The target was an HPt domain-containing protein from Planctomycetaceae, possibly one domain of the full protein, and the binder was a 121-residue nanobody (VHH). All structures and outcomes here were computed, and none was confirmed by experiment.

Target sequence: MQPVRSEYASDPDYEELIADFVAVMPERISELELVLGQRAHDELKRKAHQLKGAGGGYGFPELSLLAAQVESACRENRTDDILELTAELISYLRRISV

Starting nanobody: EVQLVESGGGTVQPGGSLRLSCEVSGTIVRIIGLGWDRQAPGKQRELVATINSLGEINYADSVKGRFAISRDKDKNTVYLEMNNLKPEDTAVYYCDVIMNGNGDGWLRLSWGQGTQVTVSS

The two are predicted to dock like this:
């Protein structure tokens, strides 16, 4: 599993921000799993929306793309896609590193 | 591999009660959610009730106040108490589980074979 580093990894002004972002990823993953376990797709949509907004700001544009796909599947009630896309998002979040 | 075995289905009169059970067994898995779906003839499968790893529960509007989901964490067993049953509750009821399997955060939804519930006079 290849780690994913921020596009801003070399910018010292971003060093602490990126480290803080990476440190909360296990908690964000747990939150996604809890919501998915309830099949609470409106909540899943909201959490994906937040990750989509954060991705670009922390230098993870692929995070924003994956999160947008989960949000879209939830919005459109594409139930089969929700499980697969959320698994891909979680897998990506596990790869995020400093 | 995971096995889900439902039991407790049957035929009851309107207003009757049934208790469904589902045992989840097999390969090591991390369960993130358990639930019950149902499918009536000619209809789409619909969610009935779910319970996640923290015990947070979600019910379909059509069963709120009549059905109760619960879990025995020691045995990975989930139950559905069904009260005040109506003819529209007639369906095959499936136990389901969402697990983290196959490494790398793969998620898998699995269903059992189903158990028939029939509500008729």
């Amino acid at each position: 599993m290849q780690p994913v580093r921020s596009e801003y990894a070399s910018d010292p002004d971003y060093e602490e921000l990126i480290a803080d972002f990476v440190a909360v990823m296990p908690e964000r993953i747990s939150e996604l799993e809890l919501v998915l376990g309830q099949r609470a797709h409106d909540e899943l949509k909201r959490k994906a929306h937040q990750l989509k907004g954060a991705g670009g700001g922390y230098g993870f544009p692929e995070l924003s793309l994956l999160a947008a796909q989960v949000e879209s599947a939830c919005r459109e009630n594409r139930t089969d896609d929700i499980l697969e896309l959320t698994a891909e998002l979680i897998s990506y979040l596990r790869r995020i590193s400093v | 591999e995971v096995q889900l075995v439902e039991s407790g289905g049957g035929t009851v009169q309107p207003g009757g009660s049934l208790r469904l059970s589902c045992e989840v067994s097999g390969t090591i898995v991390r369960i993130i959610g358990l639930g019950w779906d149902r499918q009536a003839p000619g209809k789409q499968r619909e969610l009935v009730a779910t319970i996640n790893s923290l015990g947070e529960i979600n019910y379909a509007d059509s069963v709120k106040g009549r059905f109760a989901i619960s879990r025995d964490k020691d045995k990975n067993t989930v139950y559905l108490e069904m009260n005040n049953l109506k003819p529209e509750d007639t369906a095959v009821y499936y136990c389901d589980v969402i697990m983290n399997g196959n490494g790398d955060g793969w998620l898998r939804l699995s269903w059992g074979q189903g158990t028939q519930v029939t509500v008729s006079s």

Residues are numbered sequentially along each chain, without an antibody numbering scheme. The starting design sat against two target helices and an adjoining loop. In CDR1, R30 formed a salt bridge with target E33, and I32 leaned on the same glutamate. In CDR2, T50 and N58 hydrogen-bonded to the backbone of target Q38, and N52 to that of target L34. Framework L47 and CDR3's D96 and I98 surrounded target R39, while I98 and L107 covered a nonpolar patch of target L36, L83 and A87. Each candidate was built on the best design so far, called the baseline, and compared with it.

For I98->R/L107->I, the predicted binding verdict was strongly unfavorable, and the starting design remained the baseline. No reliable pose emerged for these CDR3 replacements. I98 had rested against target L36, R39 and L83, so arginine may have brought positive charge too close to both the leucines and R39. The change at 107 kept that position nonpolar.

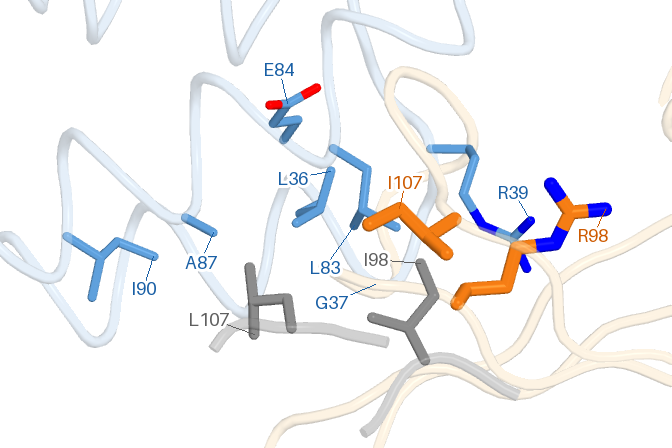
I98->R/L107->I laid onto the earlier pose near target L36, R39, L83 and A87, with old side chains gray, new ones orange and target residues blue. These views use one predicted model apiece and draw its polar contacts as dashes; the discussion ignores those that don't recur across predictions.

V29->Y/N100->Y rendered the binder more potent in the prediction, and both replacements entered the baseline. In CDR3, N100 had only grazed target E33 and R94, whereas tyrosine packed against and hydrogen-bonded to both. Its ring and hydroxyl plausibly suited these long, charged side chains. Framework D37 also gained a salt bridge with target R39. Position 29 in CDR1 had no stable contact before or after, though its contribution was not separated out.

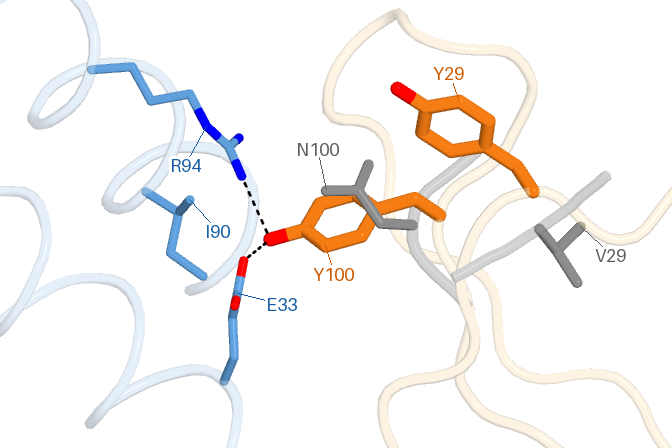
V29->Y/N100->Y with target E33, I90 and R94.

Computed against the baseline, I32->A/T50->Q was sharply negative for binding and was dropped. Alanine in CDR1 still touched target E33 but no longer reached L36. Glutamine in CDR2 lay against target G37, giving up threonine's packing and backbone hydrogen bond at Q38. The pose shifted, and binder R30 lost its salt bridge and N52 its usual backbone partner. The short threonine may have helped hold the binder in register.

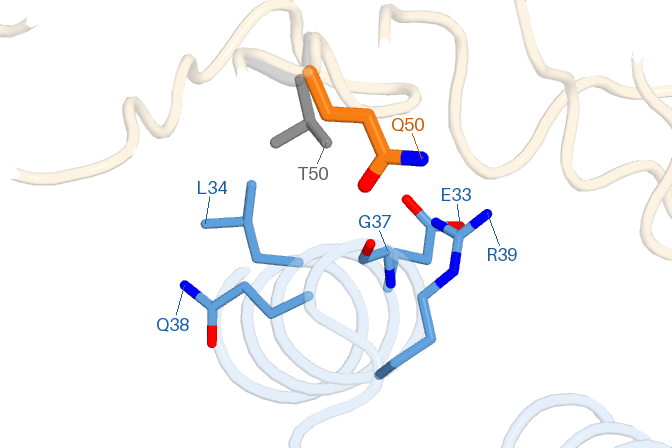
T50->Q near target G37, Q38 and R39, with the old binder laid onto the new pose.

Looking at D96->N/L107->I, the modelled verdict was favorable, and this became the baseline. Isoleucine kept leucine's contacts with target L83 and A87 and added L36, suggesting that its branching fitted the patch better. Asparagine gave up the salt bridge to target R39, a loss perhaps cushioned by binder D37. Since I107 was accommodated here, R98 was the likelier cause of the earlier lost pose.

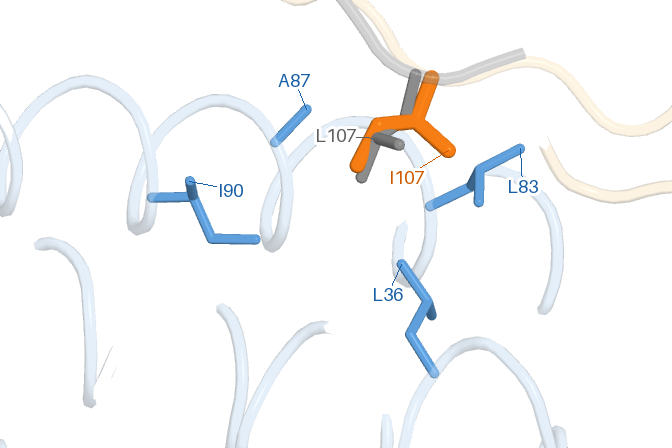
L107->I beside target L36, L83, A87 and I90.

G101->L/I107->D left the binder far less potent in the prediction, so the baseline stood. The candidate had no dependable pose. Aspartate would have put a charge where isoleucine met target L36, L83 and A87, none of whose side chains could compensate for stripping away its water. G101 had made no lasting contact, but leucine could have restricted the CDR3 backbone.

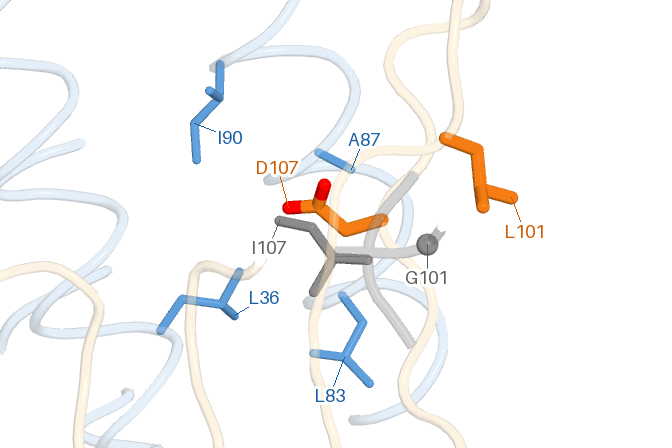
G101->L/I107->D with target L36, L83, A87 and I90.

The computed outcome of S53->W/I57->T in CDR2 was essentially flat, and neither replacement was kept. Tryptophan packed against target L34, which serine had only brushed, yet the added contact brought no evident net benefit. Position 57 held its hydrogen bond to target Q38, understandably, because that bond came from the binder's backbone.

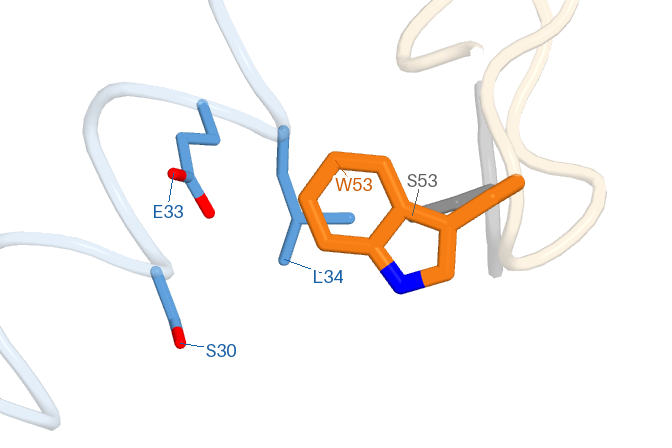
S53->W beside target S30, E33 and L34.

With I32->R/N52->F, the predicted verdict was heavily unfavorable, and the candidate was discarded without a credible pose. N52 had nestled against target L34, G37 and Q38 while hydrogen-bonding to the L34 backbone. Phenylalanine was bulkier and could not make that bond. Arginine added further length where I32 had lightly touched target E33 and G37, so either replacement could have disrupted the fit.

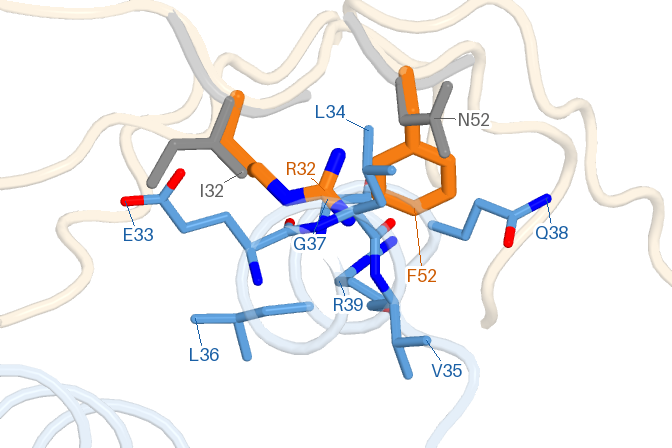
I32->R/N52->F laid onto the earlier pose near target E33, L34, G37 and Q38.

N52->I/I98->E made the binder much weaker in the prediction and was rejected. Again no trustworthy pose was found. Isoleucine was closer to asparagine in size but had no polar group for the backbone of target L34. Glutamate might have paired with target R39, against which I98 had packed, but it also carried charge toward the neighboring leucines.

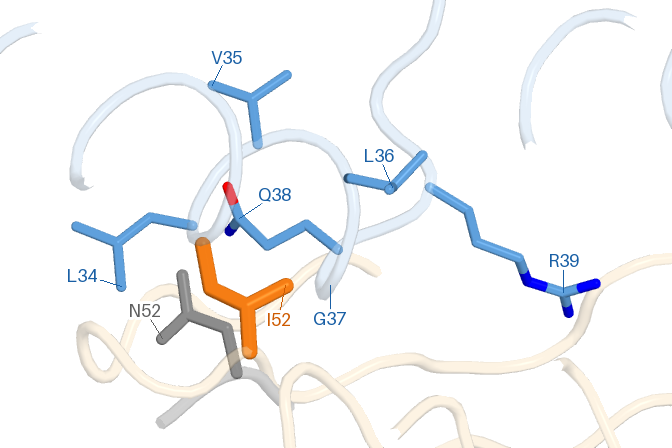
N52->I laid onto the earlier pose near target L34, G37 and Q38.

Against the baseline, I32->S/W106->V was computed to be strongly negative for binding and was set aside. Serine turned a glancing contact into a hydrogen bond with the backbone of target E33, while binder Y100 lost its bond to target R94. CDR3 position 106 had no persistent contact in either form. These small changes did not readily explain so large a drop.

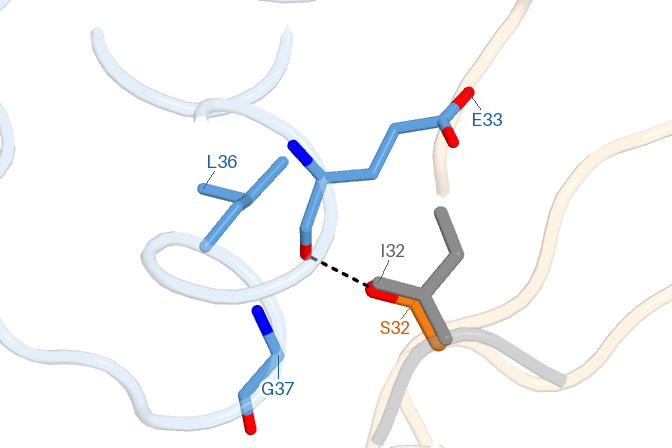
I32->S beside target E33, L36 and G37.

The modelled verdict on G33->V/I107->P was very unfavorable, leaving the baseline unchanged. Valine in CDR1 pressed against target G37, which glycine had only skimmed, and proline retained just A87 of isoleucine's three target partners. Binder T50 and N52 lost their hydrogen bonds to the target backbone, and new contacts from binder E56, N96 and W106 did not compensate. Valine may have wedged the surfaces apart while proline uncovered the nonpolar patch.

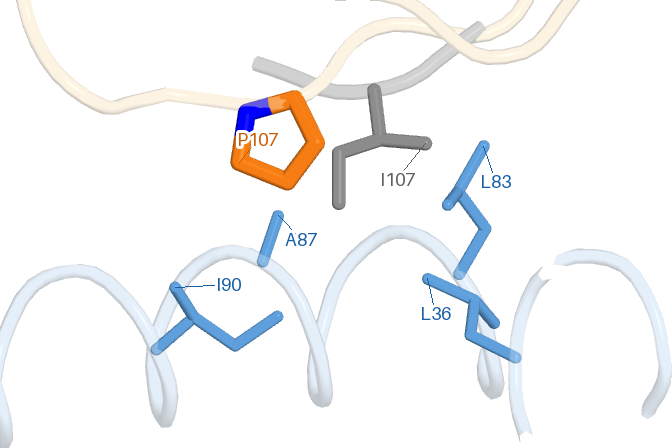
I107->P beside target L36, L83, A87 and I90.

N52->H/L109->R rendered the binder far less potent in the model and was not retained. Histidine touched target L34 but lost the backbone bond and the contacts with G37 and Q38, and binder T50 also let go of Q38. In CDR3, L109 had grazed target L83. Arginine instead hydrogen-bonded to the backbone of target L36 but lay against R39, where like charges probably repelled.

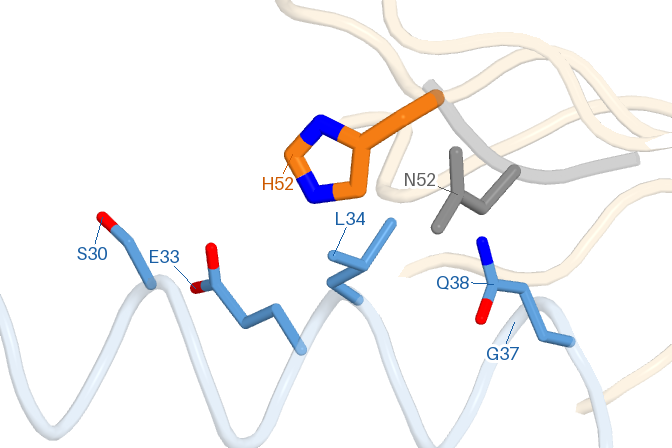
N52->H beside target E33, L34, G37 and Q38.

Computed against the baseline, W106->K/R108->I was positive for binding, and both replacements were carried forward. Lysine made slight contact with target A87, and isoleucine, like the arginine before it, only brushed target L83. The clearer change was in their CDR3 neighbors, as I98 and L109 now both packed on L83. The benefit may therefore have been indirect, through a better-seated loop.

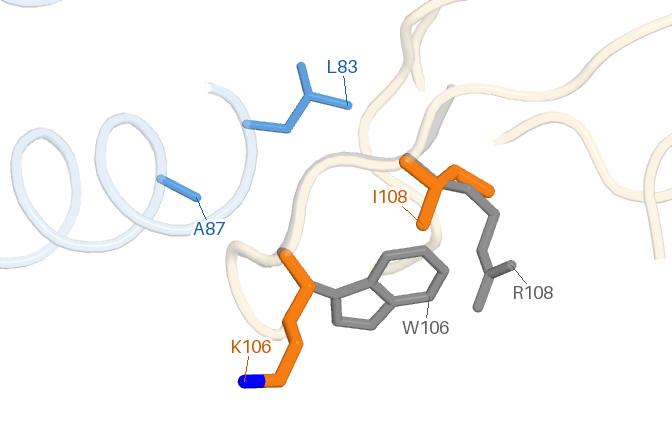
W106->K/R108->I with target L83 and A87.

For Y100->N/I107->M, the predicted verdict was unfavorable, and the baseline held. Asparagine kept a hydrogen bond to target E33 but lacked the ring's packing. Methionine reached target L83 as well as L36 and A87, yet binder I98 and L109 both came off L83. Reaching more residues from one position apparently did not repay the packing lost around it.

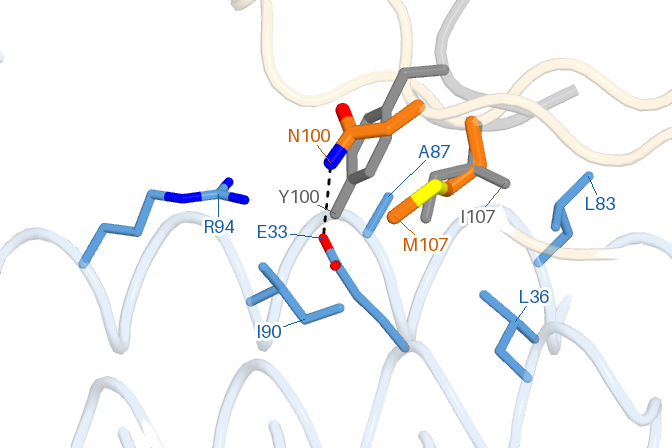
Y100->N/I107->M with target E33, L36, L83, A87 and R94.

N96->D/Y100->D made the binder much less potent in the prediction and was dropped, despite forming salt bridges with target R39 and R94. D100 replaced tyrosine's hydrogen bond and packing at target E33 with a nearby like charge, and binder I98 lost target L83. Because earlier baselines had accommodated D96, repulsion and lost packing at position 100 seemed the likelier explanation.

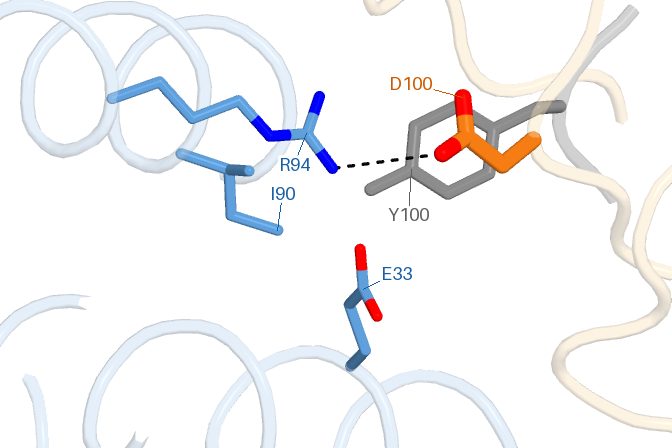
Y100->D beside target E33, I90 and R94.

The computed outcome of L34->F/I107->T was negative for binding, so neither was adopted. The binder's own position 34, in CDR1, barely met target G37 with either side chain. Threonine hydrogen-bonded to the backbone of target L83 and kept A87, but lost L36. A polar bond appeared to be a poor trade for isoleucine's nonpolar reach.

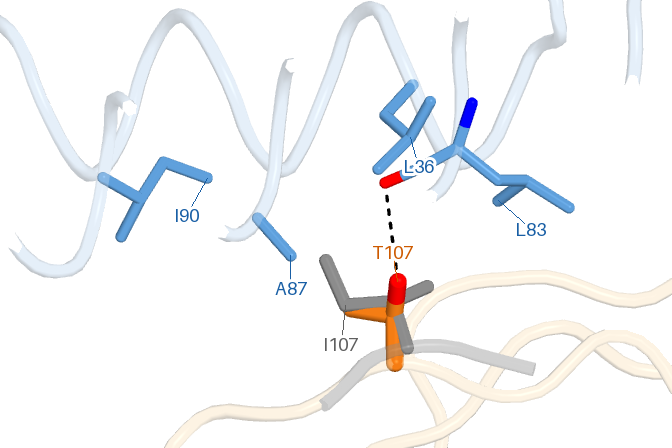
I107->T beside target L36, L83, A87 and I90.

Looking at N52->Y/I57->S, the predicted verdict was strongly unfavorable, and the baseline stayed. Tyrosine lay on target L34 without asparagine's backbone bond or its packing on G37 and Q38. Position 57 lost its own backbone bond to target Q38, and binder L54 and I98 lost contacts too. The large ring may have pushed CDR2 out of its close fit.

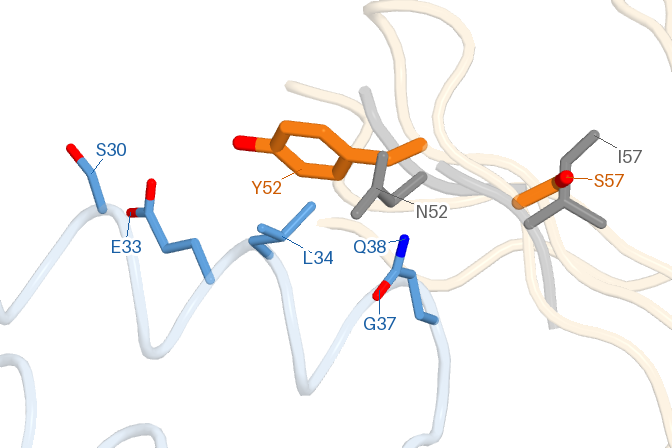
N52->Y/I57->S with target L34, G37 and Q38.

N52->E/N58->F weakened the binder in the prediction and was not kept. Glutamate packed against target L34, G37 and Q38, but a carboxylate cannot normally donate a hydrogen bond, and the one to the L34 backbone vanished. Phenylalanine made no stable contact, and both positions 57 and 58 lost their bonds to target Q38. CDR2 thus seemed to need polar anchors as well as a matching shape.

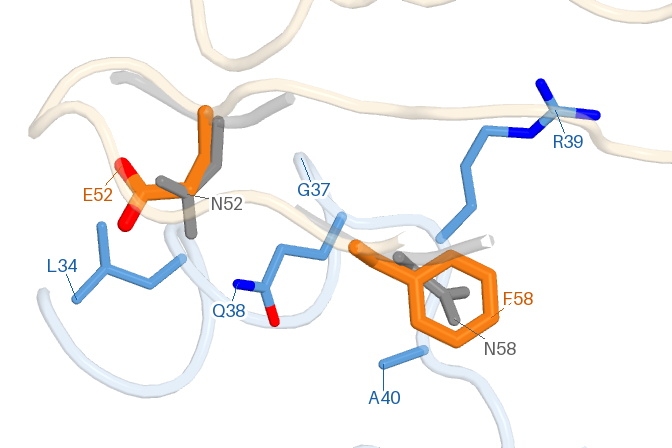
N52->E/N58->F with target L34, G37, Q38 and R39.

Set against the baseline, Y29->S/E56->Q was computed to be about flat for binding and was not adopted. Position 29 still had no steady contact, and glutamine in CDR2 rested on target Q38 as glutamate had. This suggested that the charge at 56 mattered little, and that the earlier gain from the two tyrosines owed more to Y100.

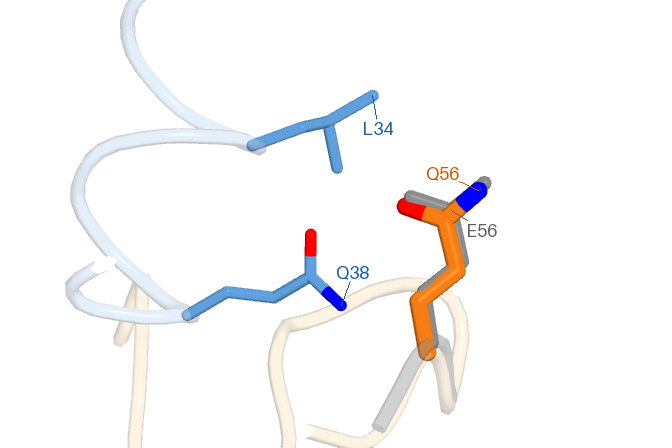
E56->Q beside target L34 and Q38.

For G33->P/G105->L, the modelled verdict was strongly unfavorable, and the baseline was retained. No convincing pose formed. G33 had sat just off target G37, and CDR3's G105 just off target A87 and S91. Glycine permits close approach and unusual backbone angles, so either rigid proline or bulky leucine could have spoiled the fit.

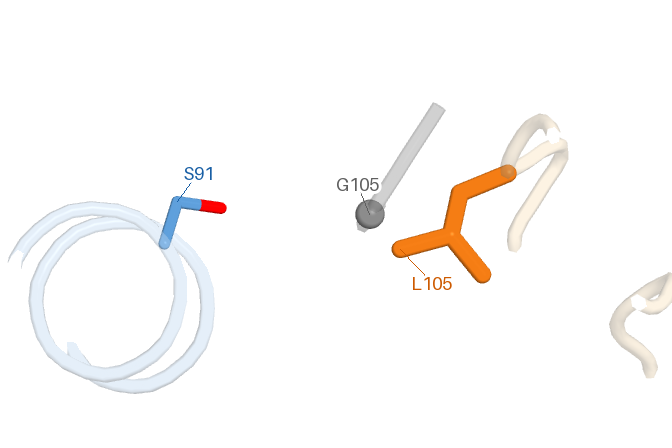
G105->L laid onto the earlier pose near target S91.

The best design overall carried V29->Y/D96->N/N100->Y/W106->K/L107->I/R108->I. It had a confidently modelled interface and was predicted to bind far better than the start.

Final nanobody: EVQLVESGGGTVQPGGSLRLSCEVSGTIYRIIGLGWDRQAPGKQRELVATINSLGEINYADSVKGRFAISRDKDKNTVYLEMNNLKPEDTAVYYCNVIMYGNGDGKIILSWGQGTQVTVSS

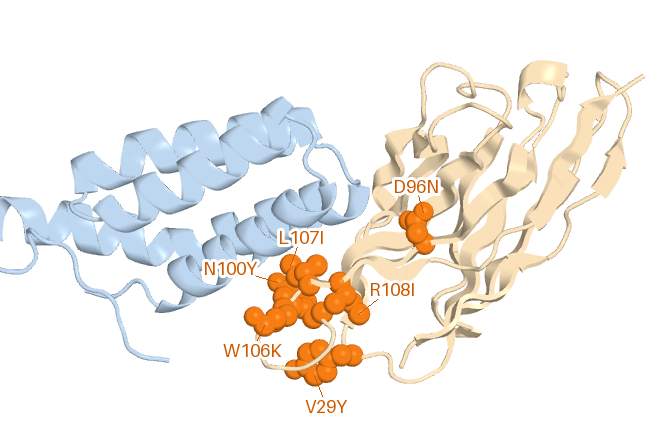
The whole final complex, with the target pale blue, the binder pale orange and side chains that differ from the start as orange spheres.

For this target, the predictions favored compact polar residues in CDR2, with T50, N52 and N58 bonding to the backbone of target L34 and Q38. Every candidate that replaced N52 fared worse, although each carried a second change. Over target L36, L83 and A87, they favored nonpolar CDR3 side chains: isoleucine at 98 and 107, supported by L109. Tyrosine at 100 and R30 suited target E33, while binder D37 supplied a charge partner for target R39.

The predictions argued against charge at 98, 107 or 109, an acid at 100, bulky rings at 52, and replacing I32 or the glycines at 33, 101 and 105, with the caution that these changes were all made in pairs. Positions 29, 53 and 56 looked more forgiving. New hydrogen bonds and salt bridges were generally not favored when they came at the expense of the CDR2 anchors or CDR3 packing.